Engineer: A phenylalanine stands out at this site, on a target helix one turn from an arginine. The target is an Abi family protein from Mycobacteriales, possibly just one domain, and the binder is a helical minibinder of 73 residues.

Target: MTRPLKSWLSIEDQIQQLADRGMQIPDHAQAEHALATIGYYRLSGYWYPYREPDPSDPYRRLDTFLPGTDFSEVIDLYDFDRALKTQVLHGIERVEVAFRSRIGYLIGKHGALAHTDPTRFRSTFDHAKWWGTAQRRINRARGRDETVDHHDKYYGGDIPIWVLTDLACPR

Starting binder: DEIAKVQRKLRKYAKRFGDPDAVREFAEFLQELFRELAERIDDEDDIDELIEAMKAAKAIYKLVEEFFRRRRR

Folding the sequences together gives this model.
Amino acid sequence: MTRPLKSWLSIEDQIQQLADRGMQIPDHAQAEHALATIGYYRLSGYWYPYREPDPSDPYRRLDTFLPGTDFSEVIDLYDFDRALKTQVLHGIERVEVAFRSRIGYLIGKHGALAHTDPTRFRSTFDHAKWWGTAQRRINRARGRDETVDHHDKYYGGDIPIWVLTDLACPR
Amino acid sequence: DEIAKVQRKLRKYAKRFGDPDAVREFAEFLQELFRELAERIDDEDDIDELIEAMKAAKAIYKLVEEFFRRRRR
């Protein structure tokens, strides 16, 4: 079954519709800006939890909002959701930097080519797969990555582990 | 383990979805968790443990990213 097409509403009509459904909107300019820049559909994903539960169907919500629902709370949730995603990205980047630095240091301390020696890894780690993936990435990067090309030229084609860890953990 | 901690925190956050305090608490938990993982990596001498810590960090990232993706739909 096809759903009816949504009728077009001006931003002012969208605000009136939300207000008619019980959304408190004390700051009209905030609502206009958010609807214009973020969009009704995207914002609807953030106000959906504030819609009253349908007592006859646990999988549905009514069009009306729970008492006390405020548009600024919806915007705060949207803003925080985006900030949280940014913080998660920064967190994983910090761990990746620490990983690259530490593993490169430890392997480099025992020799520039120690990463080719499978006895430095536990038997449950698939060294051959990891090394094969790393070698394919090194071969792809040759000629396009100044770091790889510099080390390739300087070290006669053997790439030190600290350069390799930068290629093997791209995120 | 750390993945189980994140799953428990995600379930708690999901129950309080839309509560600004719950959202802030979860963000602070993740920031501290990633900071602690980075510090463990800085002190670790066992390469296998370093790889496992990095795998755990990536699994946590994917778990949280999937949570965000589901909510946007």

Analyst: That is the target's Phe99, near its Arg102. Every complex here is a model, and every binding outcome is predicted rather than measured.

Engineer: The first round pairs F17W with A57I. The binder's loop residue Phe17 rests on the target's Pro49 and Leu77, and Ala57, in its third helix, meets target Val95. Is binding predicted to stay intact?

Analyst: No, it is severely impaired, and the model cannot place the binder reliably. Both side chains grow, so crowding is plausible, but either could be responsible.

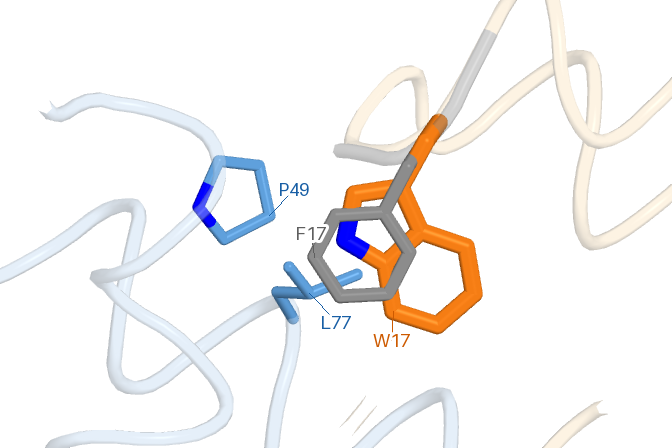
F17W beside target Pro49 and Leu77, with the old side chain gray, the new one orange and target residues blue. In every panel, a dashed line is a polar contact in that particular model; only those that persist from model to model count as bonds in the text.

Engineer: Next come R24K and A57E. Arg24, in the binder's second helix, grazes target Phe80, while Ala57 sits against Val95. Is this variant predicted to bind more strongly?

Analyst: No, more weakly, with no dependable placement. A charge against greasy Val95 could be costly. Both replacements of Ala57 hint at a tight space, though neither comes alone.

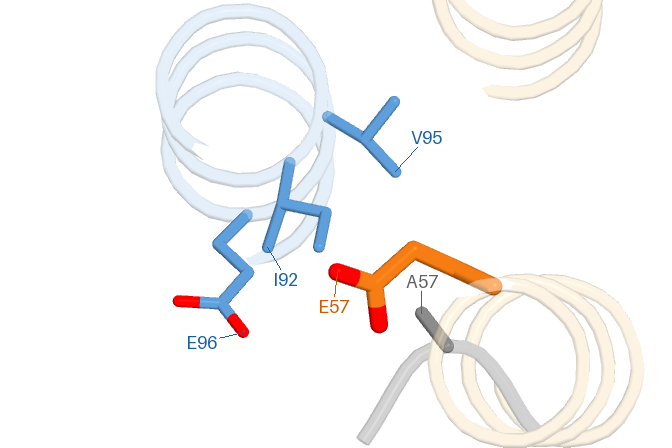
A57E near target Ile92, Val95 and Glu96.

Engineer: What about D45E with L50F? The binder's loop residue Asp45 forms a salt bridge with target Arg102, and Leu50, in the third helix, contacts target Phe99, Arg102 and Ile103. Should we expect worse binding?

Analyst: Yes, far worse, and the binder's position becomes uncertain. Glutamate keeps the charge, so I suspect the bulky ring, but the changes aren't separated.

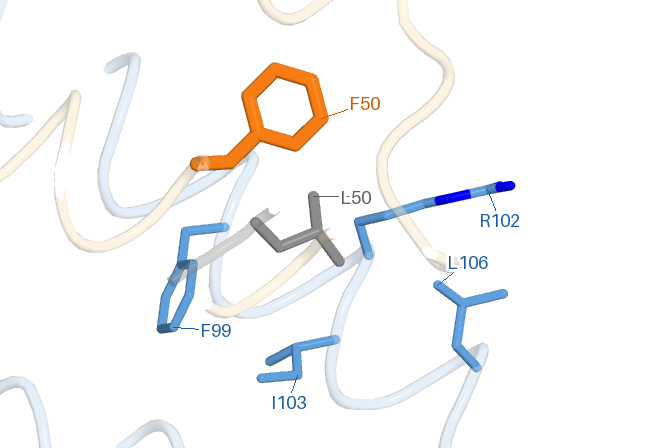
L50F overlaid on the earlier pose, with target Phe99, Arg102, Ile103 and Leu106.

Engineer: Ile41, in the binder's second helix, lies against target Ala98 and Phe99. Is predicted binding worse or better with I41Y?

Analyst: Much worse, with no trustworthy complex. This change comes alone, and I infer that the spot suits a compact hydrophobic side chain better than a long ring with a polar tip.

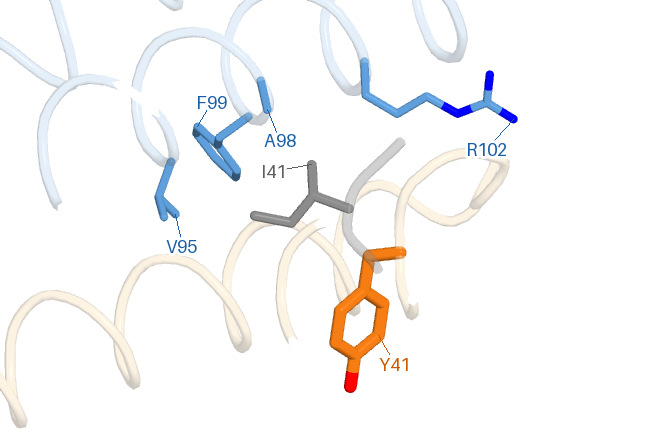
I41Y overlaid on the earlier pose, with target Val95, Ala98, Phe99 and Arg102.

Engineer: L50V shortens the binder leucine that meets Phe99, Arg102 and Ile103. Does modelled binding survive?

Analyst: Yes, and it improves, so this becomes the working design. Val50 still touches Phe99 and Ile103. The binder's Ile41 now reaches Arg102, although its Ile51 loses Phe99. A smaller hydrophobic group may let the helices settle more comfortably against the target.

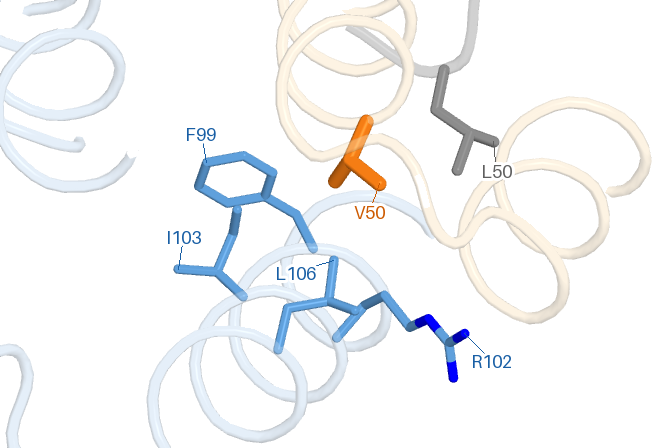
L50V among target Phe99, Arg102, Ile103 and Leu106.

Engineer: In that design, Ile47 of the binder's third helix nestles against target Ile103, Leu106 and Ala134. Is I47S predicted to bind more strongly?

Analyst: No, far more weakly, and no convincing arrangement emerges. Those partners are all nonpolar, and a small, polar serine probably leaves them poorly covered.

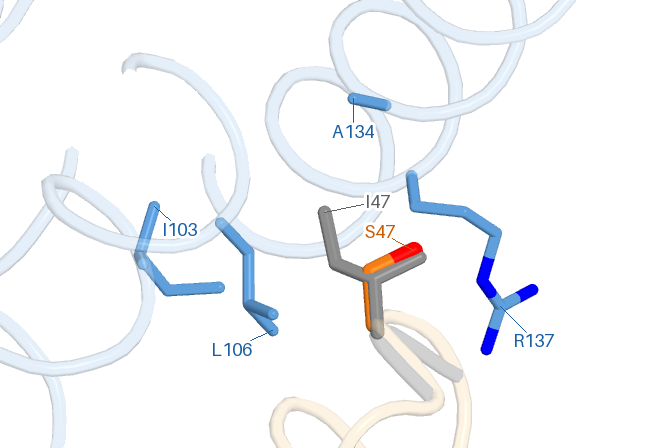
I47S overlaid on the earlier pose, with target Ile103, Leu106, Ala134 and Arg137.

Engineer: Further along that helix, Met54 spans target Val95, Glu96 and Phe99. Is M54Y expected to bind worse?

Analyst: No, about equally. Tyr54 keeps Glu96 and Phe99 but gives up Val95. There seems to be room for a ring here, without any benefit, so methionine stays.

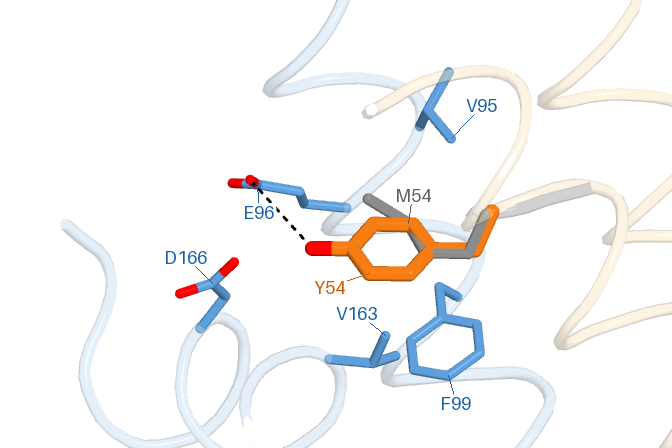
M54Y with target Val95, Glu96 and Phe99.

Engineer: Now take V23R with K58R. Val23, in the binder's second helix, touches target Phe80, and Lys58, in the third, touches target Asp145. Is the prediction worse or better?

Analyst: Better, and both join the working design. Arg23 lies along target Leu77 and Phe80, while Arg58 forms a salt bridge with target Glu96. The backbone of binder Ala27 also gains a hydrogen bond to target Gln87. Arginine offers both a long stem for packing and a charged tip, so either change could explain the gain.

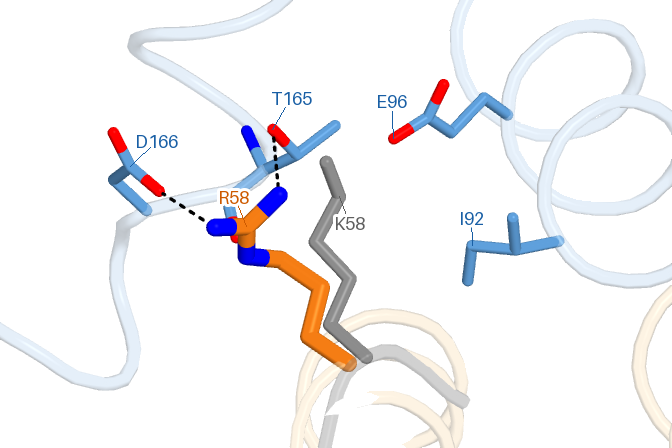
K58R with target Ile92, Glu96, Thr165 and Asp166.

Engineer: Then E65M and R72G. Glu65, in the binder's third helix, has by now no lasting target contact, and Arg72, in its tail, sits near the target's similarly charged Lys85. Is binding predicted to hold up?

Analyst: Yes, it improves, and both are kept. Met65 settles against target Lys85 and Val88, and Gly72 just brushes target Arg42 and Tyr46. Binder Tyr13 gains a hydrogen bond to target Asp81, while binder Asp46 and Glu49 lose salt bridges to target Arg122. Added hydrophobic contact, relief of repulsion, or both may outweigh that loss.

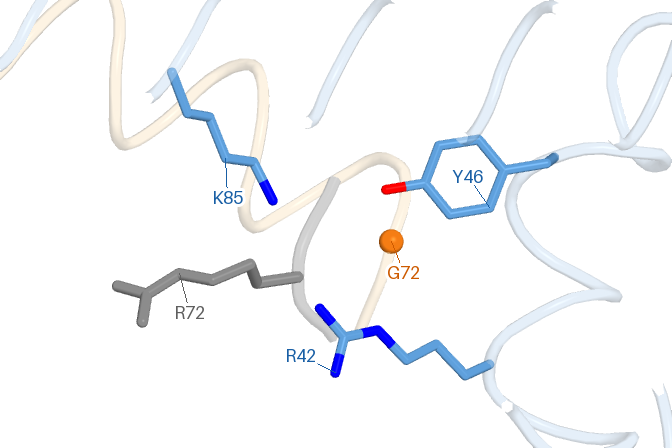
R72G near target Arg42, Tyr46 and Lys85.

Engineer: Ile3, in the binder's first helix, makes no regular contact with the target. Does I3L give stronger predicted binding?

Analyst: No, it appears comparable, so Ile3 stays. Leu3 is also off the interface, and small contact gains elsewhere bring no advantage. That fits a conservative swap away from the site.

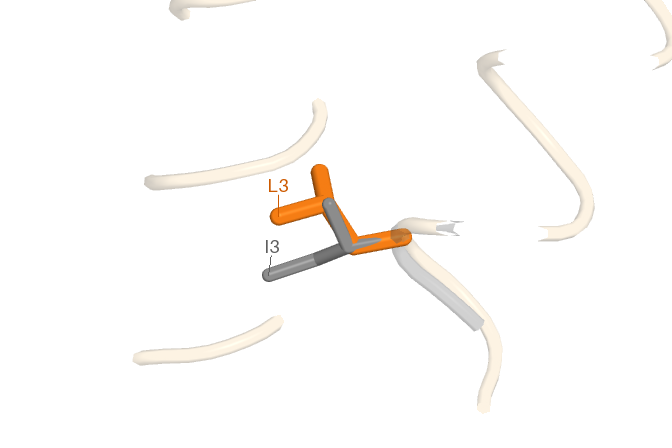
I3L, with no target residue close enough to draw.

Engineer: Consider G18P with A27S. The binder's loop residue Gly18 skims target Tyr50, and Ala27 touches Phe80 while its backbone bonds to Gln87. Is this pair expected to bind worse?

Analyst: Yes, worse. Pro18 contacts Tyr50 and Leu77, and Ser27 adds a hydrogen bond to Gln87, but the bond from Tyr13 to Asp81 disappears, as does binder Arg71's contact with Leu77. Proline may strain the loop, or serine may suit the helix less well. New contacts alone don't guarantee a gain.

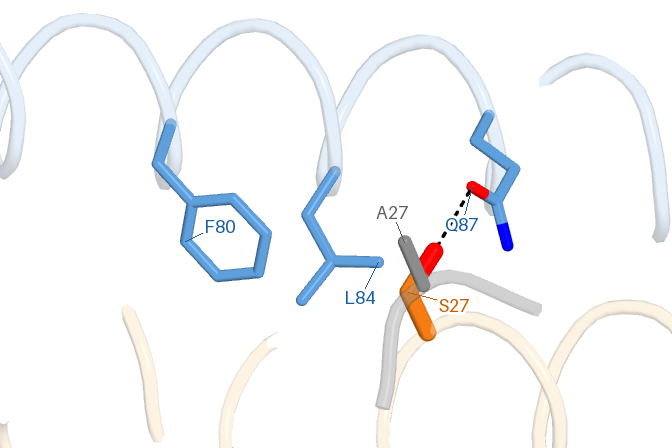
A27S beside target Phe80, Leu84 and Gln87.

Engineer: In the binder's second helix, Leu30 leans on target Leu84, and in the following loop, Glu44 bonds to Arg102 through its backbone. Is modelled binding worse or better with L30T and E44M?

Analyst: Worse. Thr30 trades Leu84 for a hydrogen bond to Gln87, while Met44 keeps the backbone bond. Binder Ile41 also slips off Phe99, and Ala57 off Val95. Lost hydrophobic packing is a likely cause, though removing a negative charge near Arg102 could contribute.

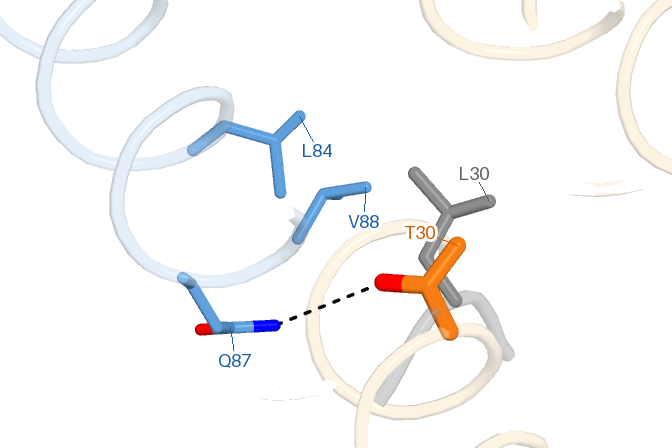
L30T with target Leu84, Gln87 and Val88.

Engineer: Lys62, in the binder's third helix, has no persistent partner on the target. Does K62E leave predicted binding intact?

Analyst: No, it impairs it. Glu62 has no partner either, though binder Phe17 loses Tyr50 and Arg71 loses Leu77. The contacts don't really explain this; the charge reversal may act indirectly.

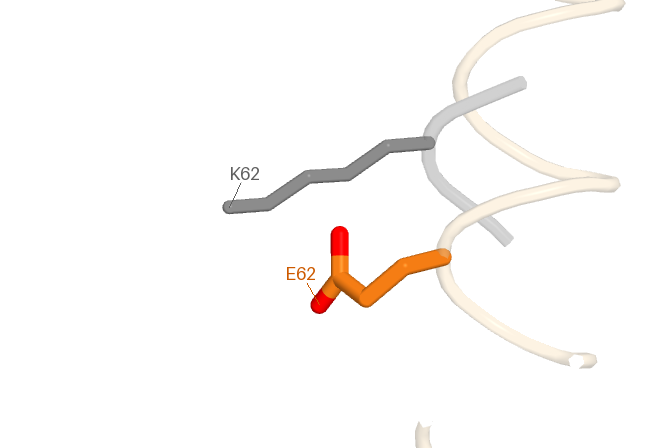
K62E, with no target residue near enough to show.

Engineer: Nearby, binder Val64 only lightly touches target Val88. Is V64T predicted to bind more strongly?

Analyst: No, more weakly. Thr64 makes the same faint contact, but Tyr13 loses Asp81 and Arg71 loses Leu77. The shape is similar, so perhaps the hydroxyl unsettles the binder's own packing.

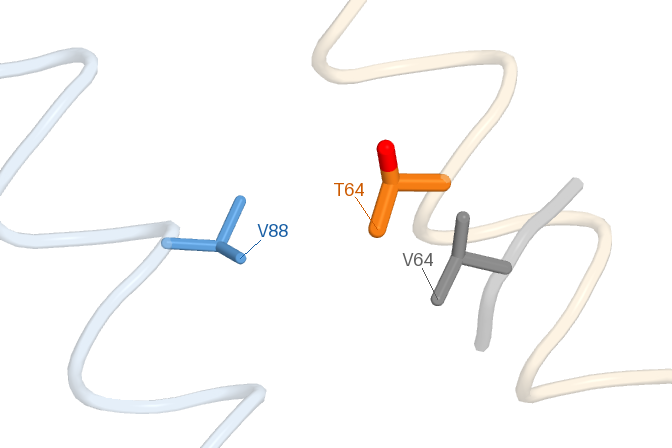
V64T next to target Val88.

Engineer: What about D42S with V50P? Asp42, in the binder's second helix, makes a backbone hydrogen bond to Arg102, and Val50 contacts Phe99 and Ile103. Is the variant expected to bind worse?

Analyst: Yes, far worse. Ser42 hardly reaches Arg102, while Pro50 keeps both partners. Proline lacks the backbone hydrogen a helix needs, so distortion is plausible, but the lost bond to Arg102 may matter too.

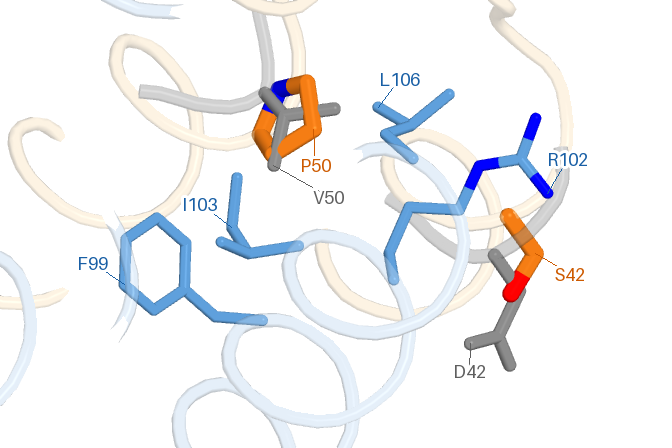
V50P and D42S with target Phe99, Arg102, Ile103 and Leu106.

Engineer: Which design comes out best overall?

Analyst: The one carrying V23R, L50V, K58R, E65M and R72G. It is predicted to bind far better than the start, with a confidently modelled interface, although Arg58's salt bridge is not among its steady contacts.

Final binder: DEIAKVQRKLRKYAKRFGDPDARREFAEFLQELFRELAERIDDEDDIDEVIEAMKAARAIYKLVMEFFRRRGR

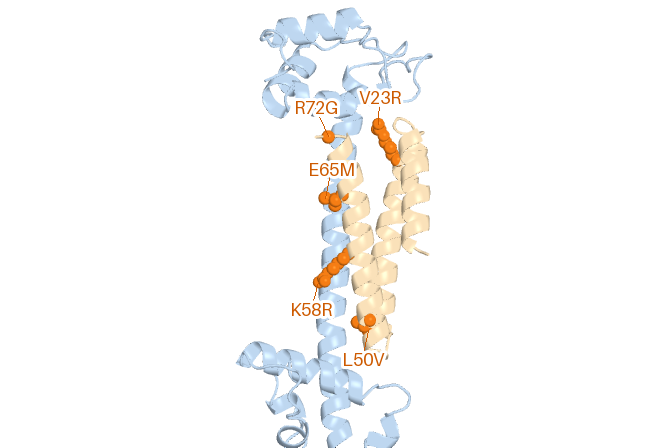
The whole final complex, with the target pale blue, the binder pale orange and side chains that differ from the start as orange spheres.

Engineer: So what does this target want from a binder?

Analyst: The predictions favor hydrophobic cover along its helical face, from Phe80 through Val88, Val95 and Phe99 to Leu106. Binder Phe26, Leu30, Phe34, Met54, Tyr61 and Phe68 supply much of it. The clearest preferences are a compact hydrophobic residue at binder position 41, a nonpolar one at 47, and valine over leucine at 50, while 54 accepts methionine or tyrosine. Around that strip, the best model has binder Asp45 pairing with target Arg102, and binder Tyr13 and Arg71 engaging target Asp81. Arginines at 23 and 58, methionine at 65 and glycine at 72 are favored, though only as pairs.

The predictions argue against tyrosine at 41, serine at 47, glutamate at 62 and threonine at 64. Less certainly, since those changes come with others, they discourage enlarging Ala57, putting a ring or proline at 50, and trading hydrophobic packing for a hydrogen bond.